Student: How does a nanobody grip a surface where broad aromatic rings sit among acidic side chains? The rings suit a nonpolar partner, but burying a carboxylate without a polar partner is costly. That is the problem at this site on an ASCH domain-containing protein from Eubacteriales.

The target sequence is: MKEGYKLEDTIILNGKVGWVNTGDDADSIIGIQNIQKVKRFSGEEIVVSNDGFAFSKEMESRCGWLDRYASIQMLTGDTPIDMDHIDETKIVSMEGITESEYYHRYSDYTGYLWTEEEFKCGGHDLLKILEGNMGKYIHIEIELYSRC

The starting nanobody is: QVQLQESGGGLVAAGGSLRLSCAASGNLLIFRIVGWYRQAPGKERELVASIKPNGNTNYADSVKGRFTISRDNAKNTVYLAMASLKPEDTAVYYCAASRGRAVHPGPDPLELYEYWGQGTQVTVSS

Structure prediction before any mutation:
Amino acid sequence: MKEGYKLEDTIILNGKVGWVNTGDDADSIIGIQNIQKVKRFSGEEIVVSNDGFAFSKEMESRCGWLDRYASIQMLTGDTPIDMDHIDETKIVSMEGITESEYYHRYSDYTGYLWTEEEFKCGGHDLLKILEGNMGKYIHIEIELYSRC
Amino acid sequence: QVQLQESGGGLVAAGGSLRLSCAASGNLLIFRIVGWYRQAPGKERELVASIKPNGNTNYADSVKGRFTISRDNAKNTVYLAMASLKPEDTAVYYCAASRGRAVHPGPDPLELYEYWGQGTQVTVSS
């Protein structure tokens, strides 16, 4: 799967799964809390809001999520993840083509009620995986590849 | 599927207090908003109070200063503490929750709420 691809970036997230403000006080999406800066292979740090890394928004707008191949490794726990003492048997891995889809709902009262997202890597919906880990600590390493 | 169950309703004299509970059968943290609605006979269902994950609360003008919404994530429960109850507070009280979000300013519309409890009756006597 990686043959014919070039590694463009590696994104490392370590924090707590929860709701993160998107810069609009009325709006929050799922993401990684307890992060103010995100280290990446390219050397460009991502400065996030006080609440953390708004996962789908930051990955799309600042990390170049769309039209890539991704390799993702995740580790969750009930306490902060200690990178010096990793239980490798607990790492969950996935890889594949990156995709996102948006579904809008409308009402006559507001004109626009909400957006629902699908945010996938190789058919796996990362937003649903994060929802299943709400309130847990998480370490995520994401390798993003583009076609050569 | 997550289910919501209200409890704590009943008959109370005017000026009295009640505490309603809304227990979720799963992880309460998945909801972007949880709220209490009420419906009196012959009236439309109306917002009483709501709470967001960042702690922001919203109250109907008619209950401000008398009602307090709170949540206990460890117990997967949302509470409505009601004080200084009036006969006009008589209604069926519903717990409601949504995973979705509003993308426009303004009150969260009723259609936003995907999950509803069966309701609990509150009756305030004169």
């Amino acid at each position: 799967m990686k043959e014919g691809y070039k590694l463009e970036d590696t994104i490392i997230l370590n924090g707590k799964v929860g709701w993160v403000n998107t810069g609009d006080d009325a709006d929050s999406i799922i993401g990684i809390q307890n992060i103010q800066k995100v280290k990446r292979f390219s050397g460009e740090e991502i400065v996030v809001s006080n609440d953390g890394f708004a996962f789908s928004k930051e990955m799309e707008s600042r990390c170049g999520w769309l039209d890539r191949y991704a390799s993702i490794q995740m580790l969750t726990g009930d306490t902060p993840i200690d990178m010096d003492h990793i239980d490798e048997t607990k790492i969950v891995s996935m890889e594949g083509i990156t995709e996102s889809e948006y579904y809008h709902r409308y009402s006559d009262y507001t004109g626009y009620l909400w957006t629902e997202e699908e945010f996938k890597c190789g058919g796996h919906d990362l937003l649903k995986i994060l929802e299943g880990n709400m309130g847990k600590y998480i370490h995520i390493e994401i390798e993003l590849y583009s076609r050569c | 599927q997550v289910q919501l169950q209200e409890s704590g309703g009943g008959l109370v004299a005017a000026g009295g207090s009640l505490r309603l509970s809304c227990a979720a059968s799963g992880n309460l943290l998945i909801f972007r908003i949880v709220g209490w609605y009420r419906q009196a006979p012959g009236k439309e269902r109306e917002l009483v109070a709501s709470i967001k994950p960042n702690g922001n609360t919203n109250y109907a003008d008619s209950v401000k200063g008398r009602f307090t919404i709170s949540r206990d994530n460890a117990k997967n429960t949302v509470y409505l503490a009601m004080a200084s109850l009036k006969p006009e507070d008589t209604a069926v009280y519903y717990c409601a929750a949504s995973r979705g979000r509003a993308v426009h300013p303004g009150p969260d519309p009723l259609e936003l709420y995907e999950y509803w409890g069966q309701g609990t009756q509150v009756t305030v006597s004169s």

Tutor: The binder's loops have to offer both kinds of chemistry, each in its place. All structures and binding effects here come from a predictive model, not from laboratory measurement. Numbering runs sequentially along each chain, with no antibody scheme, and each variant is compared with its parent, the best design so far.

Student: What does Arg99→Tyr do in the binder's CDR3?

Tutor: It ranks worse. Arg99 forms a salt bridge with Glu131 on a target helix, and the variant has no reliable pose. Tyrosine can donate a hydrogen bond but has no positive charge, so losing the ion pair is the likely cost.

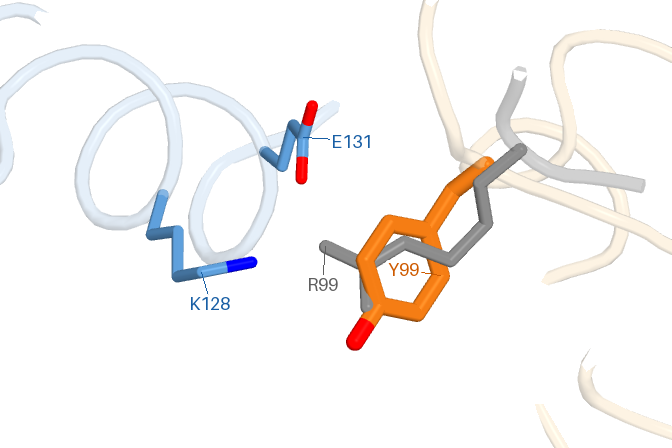
Arg99→Tyr near target Lys128 and Glu131, with the old side chain gray, the new one orange and target residues blue. Here and below, any dashes link polar atoms that lie close in one sampled model; only those that persist from model to model count as bonds in the text.

Student: And Arg32→Phe in CDR1, together with Leu112→Val in CDR3?

Tutor: Computed binding goes down. In the parent, Arg32 rests on the target's Trp19 and Leu112 on its Trp114. The model cannot place the variant with confidence. Valine may be too short to reach its ring, but either swap could be responsible.

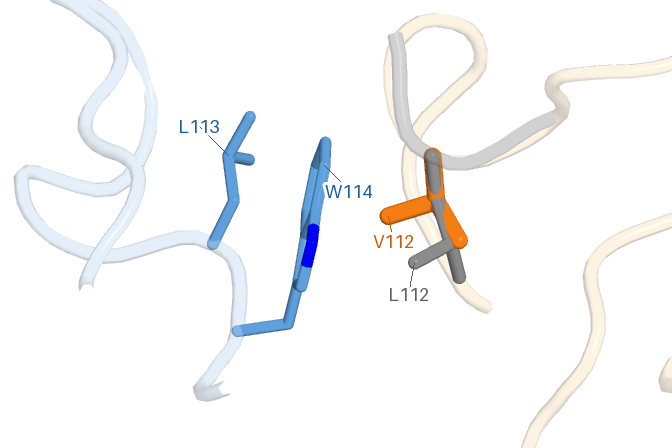
Leu112→Val, overlaid on the parent's pose, near target Leu113 and Trp114.

Student: What about Gly100→Arg in CDR3?

Tutor: The calculation favors it. Glycine only grazes the target's Trp114, whereas arginine lies against it, as suits a long side chain with a flat, cationic tip. Elsewhere, binder Arg32 gains a hydrogen bond to the backbone of target Ser28, and binder Ala102 and Val103 pack against target Tyr112 and Thr115, respectively. Covering the ring may help settle the loop. This variant becomes the parent.

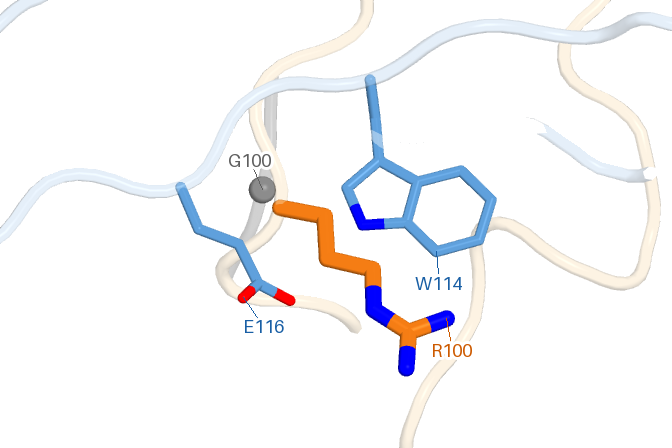
Gly100→Arg beside target Trp114 and Glu116.

Student: Further along that loop, how does Val103→Met fare?

Tutor: It ranks about the same, so valine stays. Both residues make a backbone-to-backbone hydrogen bond with target Leu113 and touch the target's Leu113, Trp114 and Thr115. Methionine also reaches the target's His104, with no evident benefit. The shared backbone pairing may matter more than side-chain length.

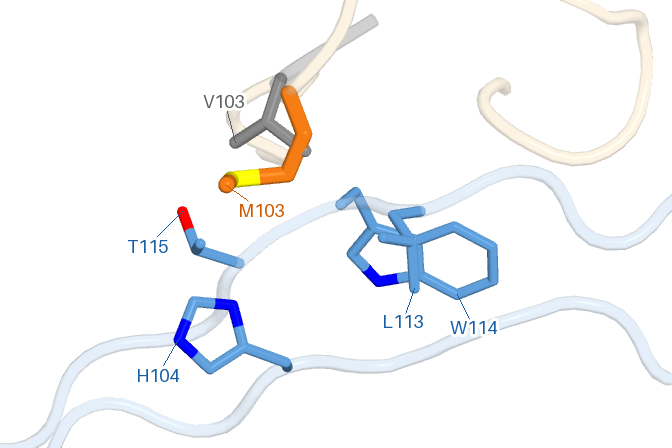
Val103→Met among target His104, Leu113, Trp114 and Thr115.

Student: Suppose CDR1 takes both Leu29→Trp and Arg32→Leu.

Tutor: Computed binding falls sharply. The parent's Leu29 contacts target Met134 and bonds through its backbone to target Trp19. Its Arg32 lies on that same tryptophan, pairs with target Asp27 and bonds to the backbone of target Ser28. No dependable pose remains. Tryptophan could crowd the site, and leucine cannot make arginine's polar contacts, but these effects cannot be separated.

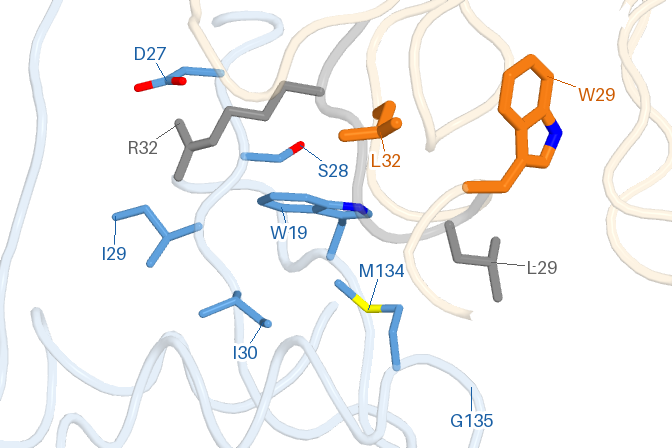
Leu29→Trp and Arg32→Leu, overlaid on the parent's pose, near target Trp19, Asp27, Ser28 and Met134.

Student: What happens with Arg32→Pro plus His104→Gly in the binder's CDR3?

Tutor: The ranking is essentially unchanged, and the parent stays. Proline still touches target Trp19 but gives up arginine's polar contacts. Glycine loses histidine's hydrogen bond to the backbone of target Gly111 and its packing on target Tyr112 and Leu113. Binder Ala102 and Asp108 also let go of that tyrosine. The contacts don't explain why this costs so little, but evidently neither replaced side chain is indispensable.

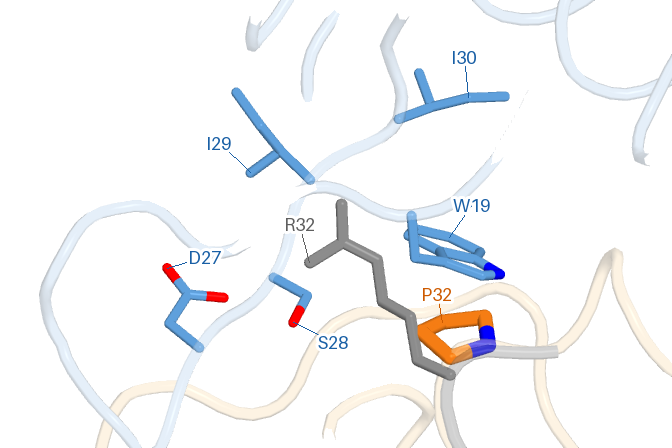
Arg32→Pro near target Trp19, Asp27 and Ser28.

Student: How about Arg32→Tyr with Lys52→Leu in CDR2?

Tutor: That pair is strongly disfavored by the calculation. Lys52 only brushes target Ala26, while Arg32 has its contacts with target Trp19, Asp27 and Ser28. The variant cannot be placed reliably. As with phenylalanine earlier, a ring at position 32 may fit poorly, though both came with a second swap.

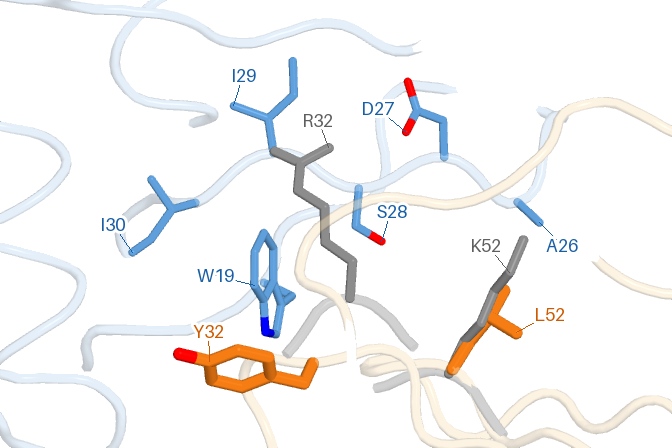
Arg32→Tyr and Lys52→Leu, overlaid on the parent's pose, near target Trp19, Ala26, Asp27 and Ser28.

Student: What does Ile30→Lys do in CDR1?

Tutor: It ranks far worse. Isoleucine packs against target Glu131, so a salt bridge might seem within reach, yet the model finds no convincing pose. Perhaps this position needs a branched, nonpolar shape against the glutamate's carbon chain. An acidic neighbor does not automatically call for a base.

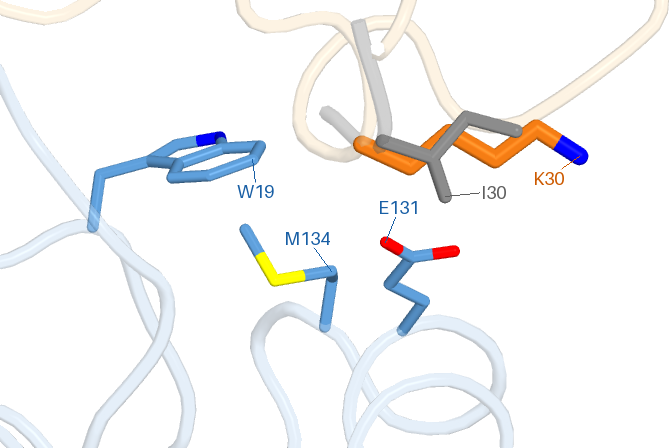
Ile30→Lys near target Trp19, Glu131 and Met134.

Student: And Leu29→Pro, combined with Glu111→Gly in CDR3?

Tutor: Computed binding drops steeply, and the pose becomes uncertain. Glu111 only lightly meets the target's Ser107, Thr110 and Trp114, while Leu29 has its backbone bond to target Trp19 and its contact with Met134. Proline restricts the backbone and lacks an amide hydrogen, which could disturb that arrangement. Glycine might also loosen CDR3.

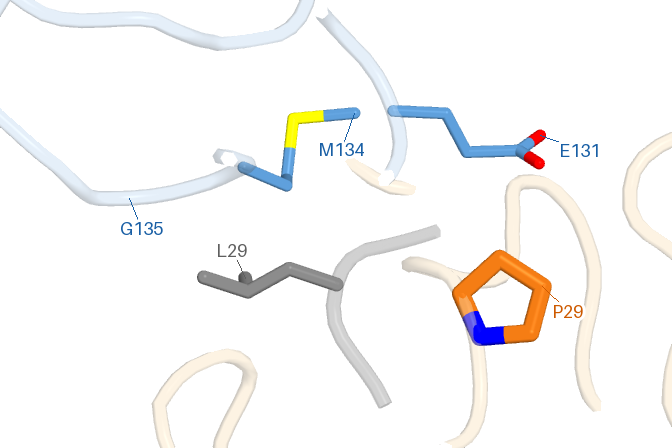
Leu29→Pro, overlaid on the parent's pose, near target Glu131, Met134 and Gly135.

Student: What comes of Lys52→Phe in CDR2 with Ala102→Pro in CDR3?

Tutor: Computed binding goes up, and both swaps are carried forward. Where lysine hardly reached target Ala26, phenylalanine packs against the target's Asp25 and Ala26. Proline trades alanine's packing on target Tyr112 for glancing contacts with it and with Ala26, Leu113 and Trp114. Binder Val103 loses target Thr115, and binder His104 loses target Tyr112. The ring may cover the target loop better, or proline may stiffen CDR3; neither can be credited alone.

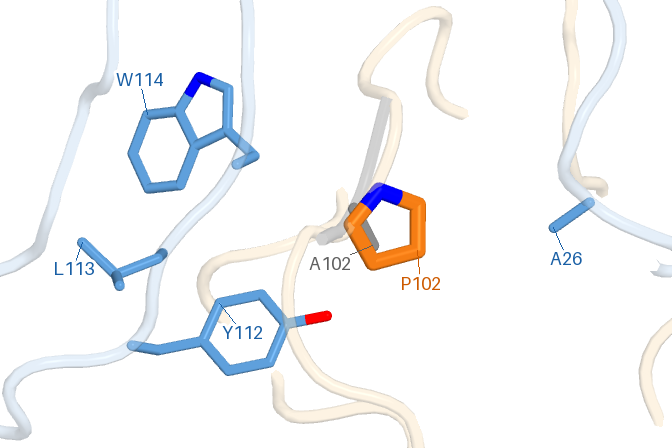
Ala102→Pro near target Ala26, Tyr112, Leu113 and Trp114.

Student: From that parent, what about Phe31→Gln in CDR1 and Asn56→Ile in CDR2?

Tutor: They rank much worse, with no trustworthy pose. Asn56 packs against target Asp25 and makes a hydrogen bond to it, which isoleucine's side chain cannot do. Phe31 scarcely touches target Trp19, though it might support the shape of its own loop. Either loss could matter.

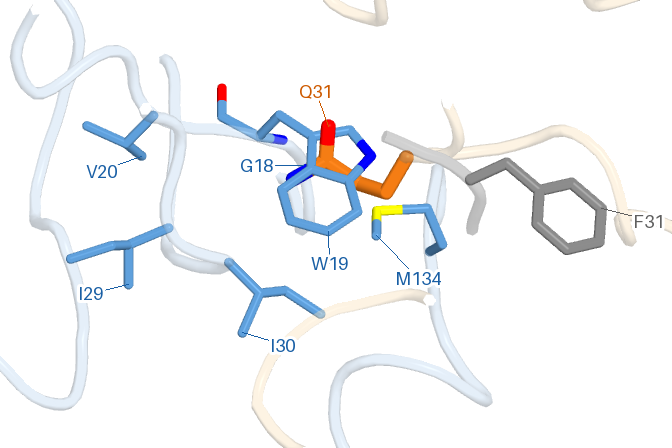
Phe31→Gln, overlaid on the parent's pose, near target Trp19, Val20 and Met134.

Student: How do Arg101→Asn and Leu112→Pro fare in CDR3?

Tutor: The calculation disfavors them heavily. Arg101 makes a salt bridge with target Asp27 and a backbone pairing with target Thr115. The short, neutral asparagine keeps neither and only skims the target's Trp114 and Thr115. Proline touches target Tyr112, as leucine does in this parent. Binder Val103 and Glu111 gain packing, while binder Ile30 leaves target Glu131. Losing arginine's two links is the likelier cause, though proline could contribute.

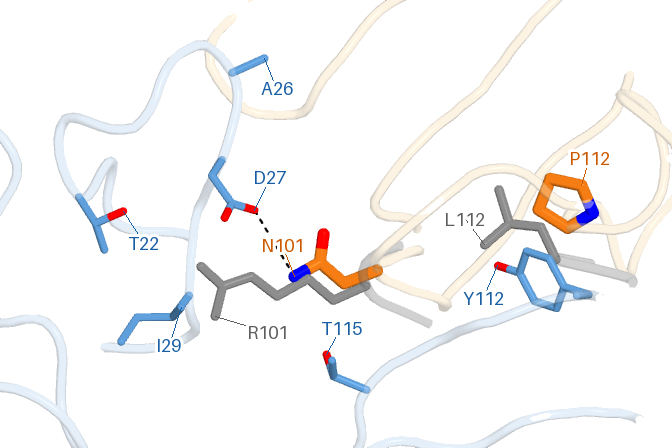
Arg101→Asn and Leu112→Pro near target Asp27, Tyr112 and Thr115.

Student: What of Arg32→Val alongside Asn54→Lys in CDR2?

Tutor: This variant ranks worse. Valine stays on target Trp19 but loses the bond to target Ser28, whose backbone now bonds to binder Arg101. Lysine gives up asparagine's hydrogen bond to target Asp25, instead packing on target Trp19, bonding to its backbone and forming a salt bridge with target Asp51. Binder Phe52 slips off target Ala26. A weaker hold on that target loop may outweigh the new contacts.

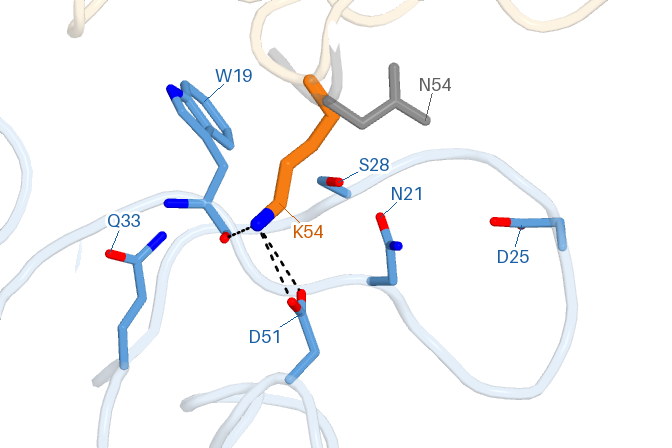
Asn54→Lys near target Trp19, Asp25 and Asp51.

Student: And the conservative pair Leu29→Ile and Arg101→Lys?

Tutor: Computed binding declines. Isoleucine keeps leucine's contacts with target Trp19 and Met134, and lysine keeps arginine's links to target Asp27 and Thr115. The one visible loss is binder Ile30 coming off target Glu131. Finer geometry may matter, but the contacts say little about which swap is responsible.

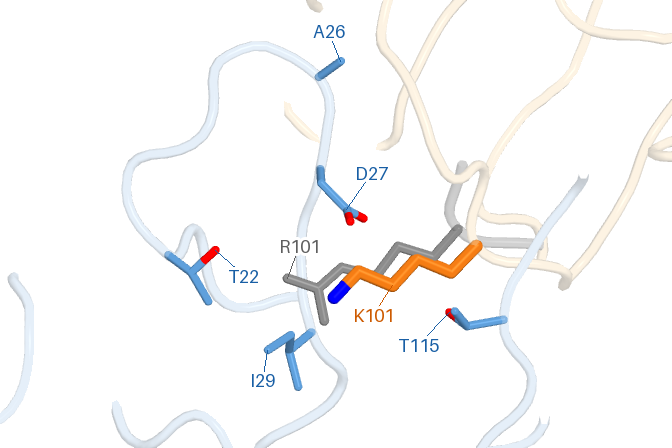
Arg101→Lys near target Asp27 and Thr115.

Student: What happens with Pro107→Val and Pro109→Ile in CDR3?

Tutor: The pair is favored by the calculation and joins the parent. Pro107 has no lasting target contact, whereas valine packs against target Tyr112. Isoleucine stays on that ring, as Pro109 does, and binder Pro105 gains contact with target Asp27. Branched nonpolar side chains plausibly cover the tyrosine better, though removing the prolines may also let the loop adjust.

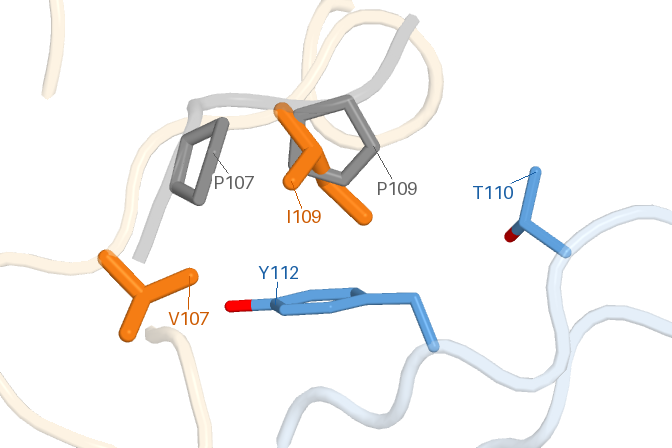
Pro107→Val and Pro109→Ile near target Thr110 and Tyr112.

Student: What about Ile30→Tyr with Arg100→Val?

Tutor: That ranks far worse and has no credible pose. The swaps replace the side chains resting on target Glu131 and Trp114, respectively. Tyrosine, like lysine, may be a poor match for isoleucine's shape, and valine, like glycine, may cover too little of the tryptophan. Their shares of the loss are unknown.

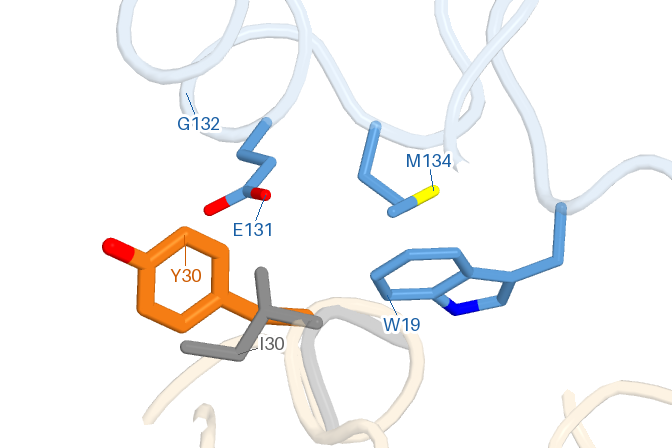
Ile30→Tyr near target Trp19, Glu131 and Met134.

Student: Which design is best overall?

Tutor: The one carrying Lys52→Phe, Gly100→Arg, Ala102→Pro, Pro107→Val and Pro109→Ile. It ranks far better than the start, although its predicted interface is only moderately confident.

Its sequence is: QVQLQESGGGLVAAGGSLRLSCAASGNLLIFRIVGWYRQAPGKERELVASIFPNGNTNYADSVKGRFTISRDNAKNTVYLAMASLKPEDTAVYYCAASRRRPVHPGVDILELYEYWGQGTQVTVSS

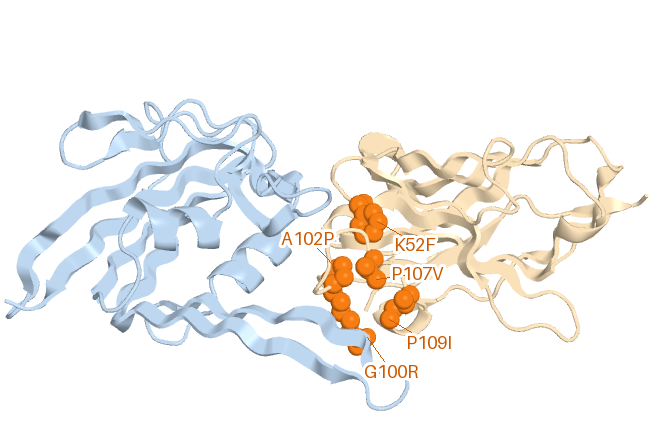
The final complex, with the target pale blue, the binder pale orange and side chains that differ from the start as orange spheres.

Student: So what does this target want from a binder?

Tutor: The predictions favor a CDR3 that covers the exposed rings and pairs with the target's strand. Binder Arg100 and Leu112 lie on target Trp114, and the branched Val107 and Ile109 lie on target Tyr112. Binder positions 101 and 103 make backbone bonds to target Thr115 and Leu113, with valine or methionine serving equally at 103. Binder Arg99 and Arg101 supply positive charge for target Glu131 and Asp27.

In CDR1, the predictions favor Leu29 against target Met134 with its backbone bonded to Trp19, and Ile30 against target Glu131. Binder position 32 also rests on that tryptophan, with arginine retained and proline tolerated in one pairing. In CDR2, they favor Phe52 and the asparagines at 54 and 56 near the target's Asp25 loop, although that evidence comes from paired swaps.

The clearest things to avoid are trading the binder's Arg99 for a neutral ring and putting lysine at 30. Paired swaps also caution against replacing its Leu29 or Arg101, even conservatively, shortening Arg100, or placing an aromatic ring at 30 or 32.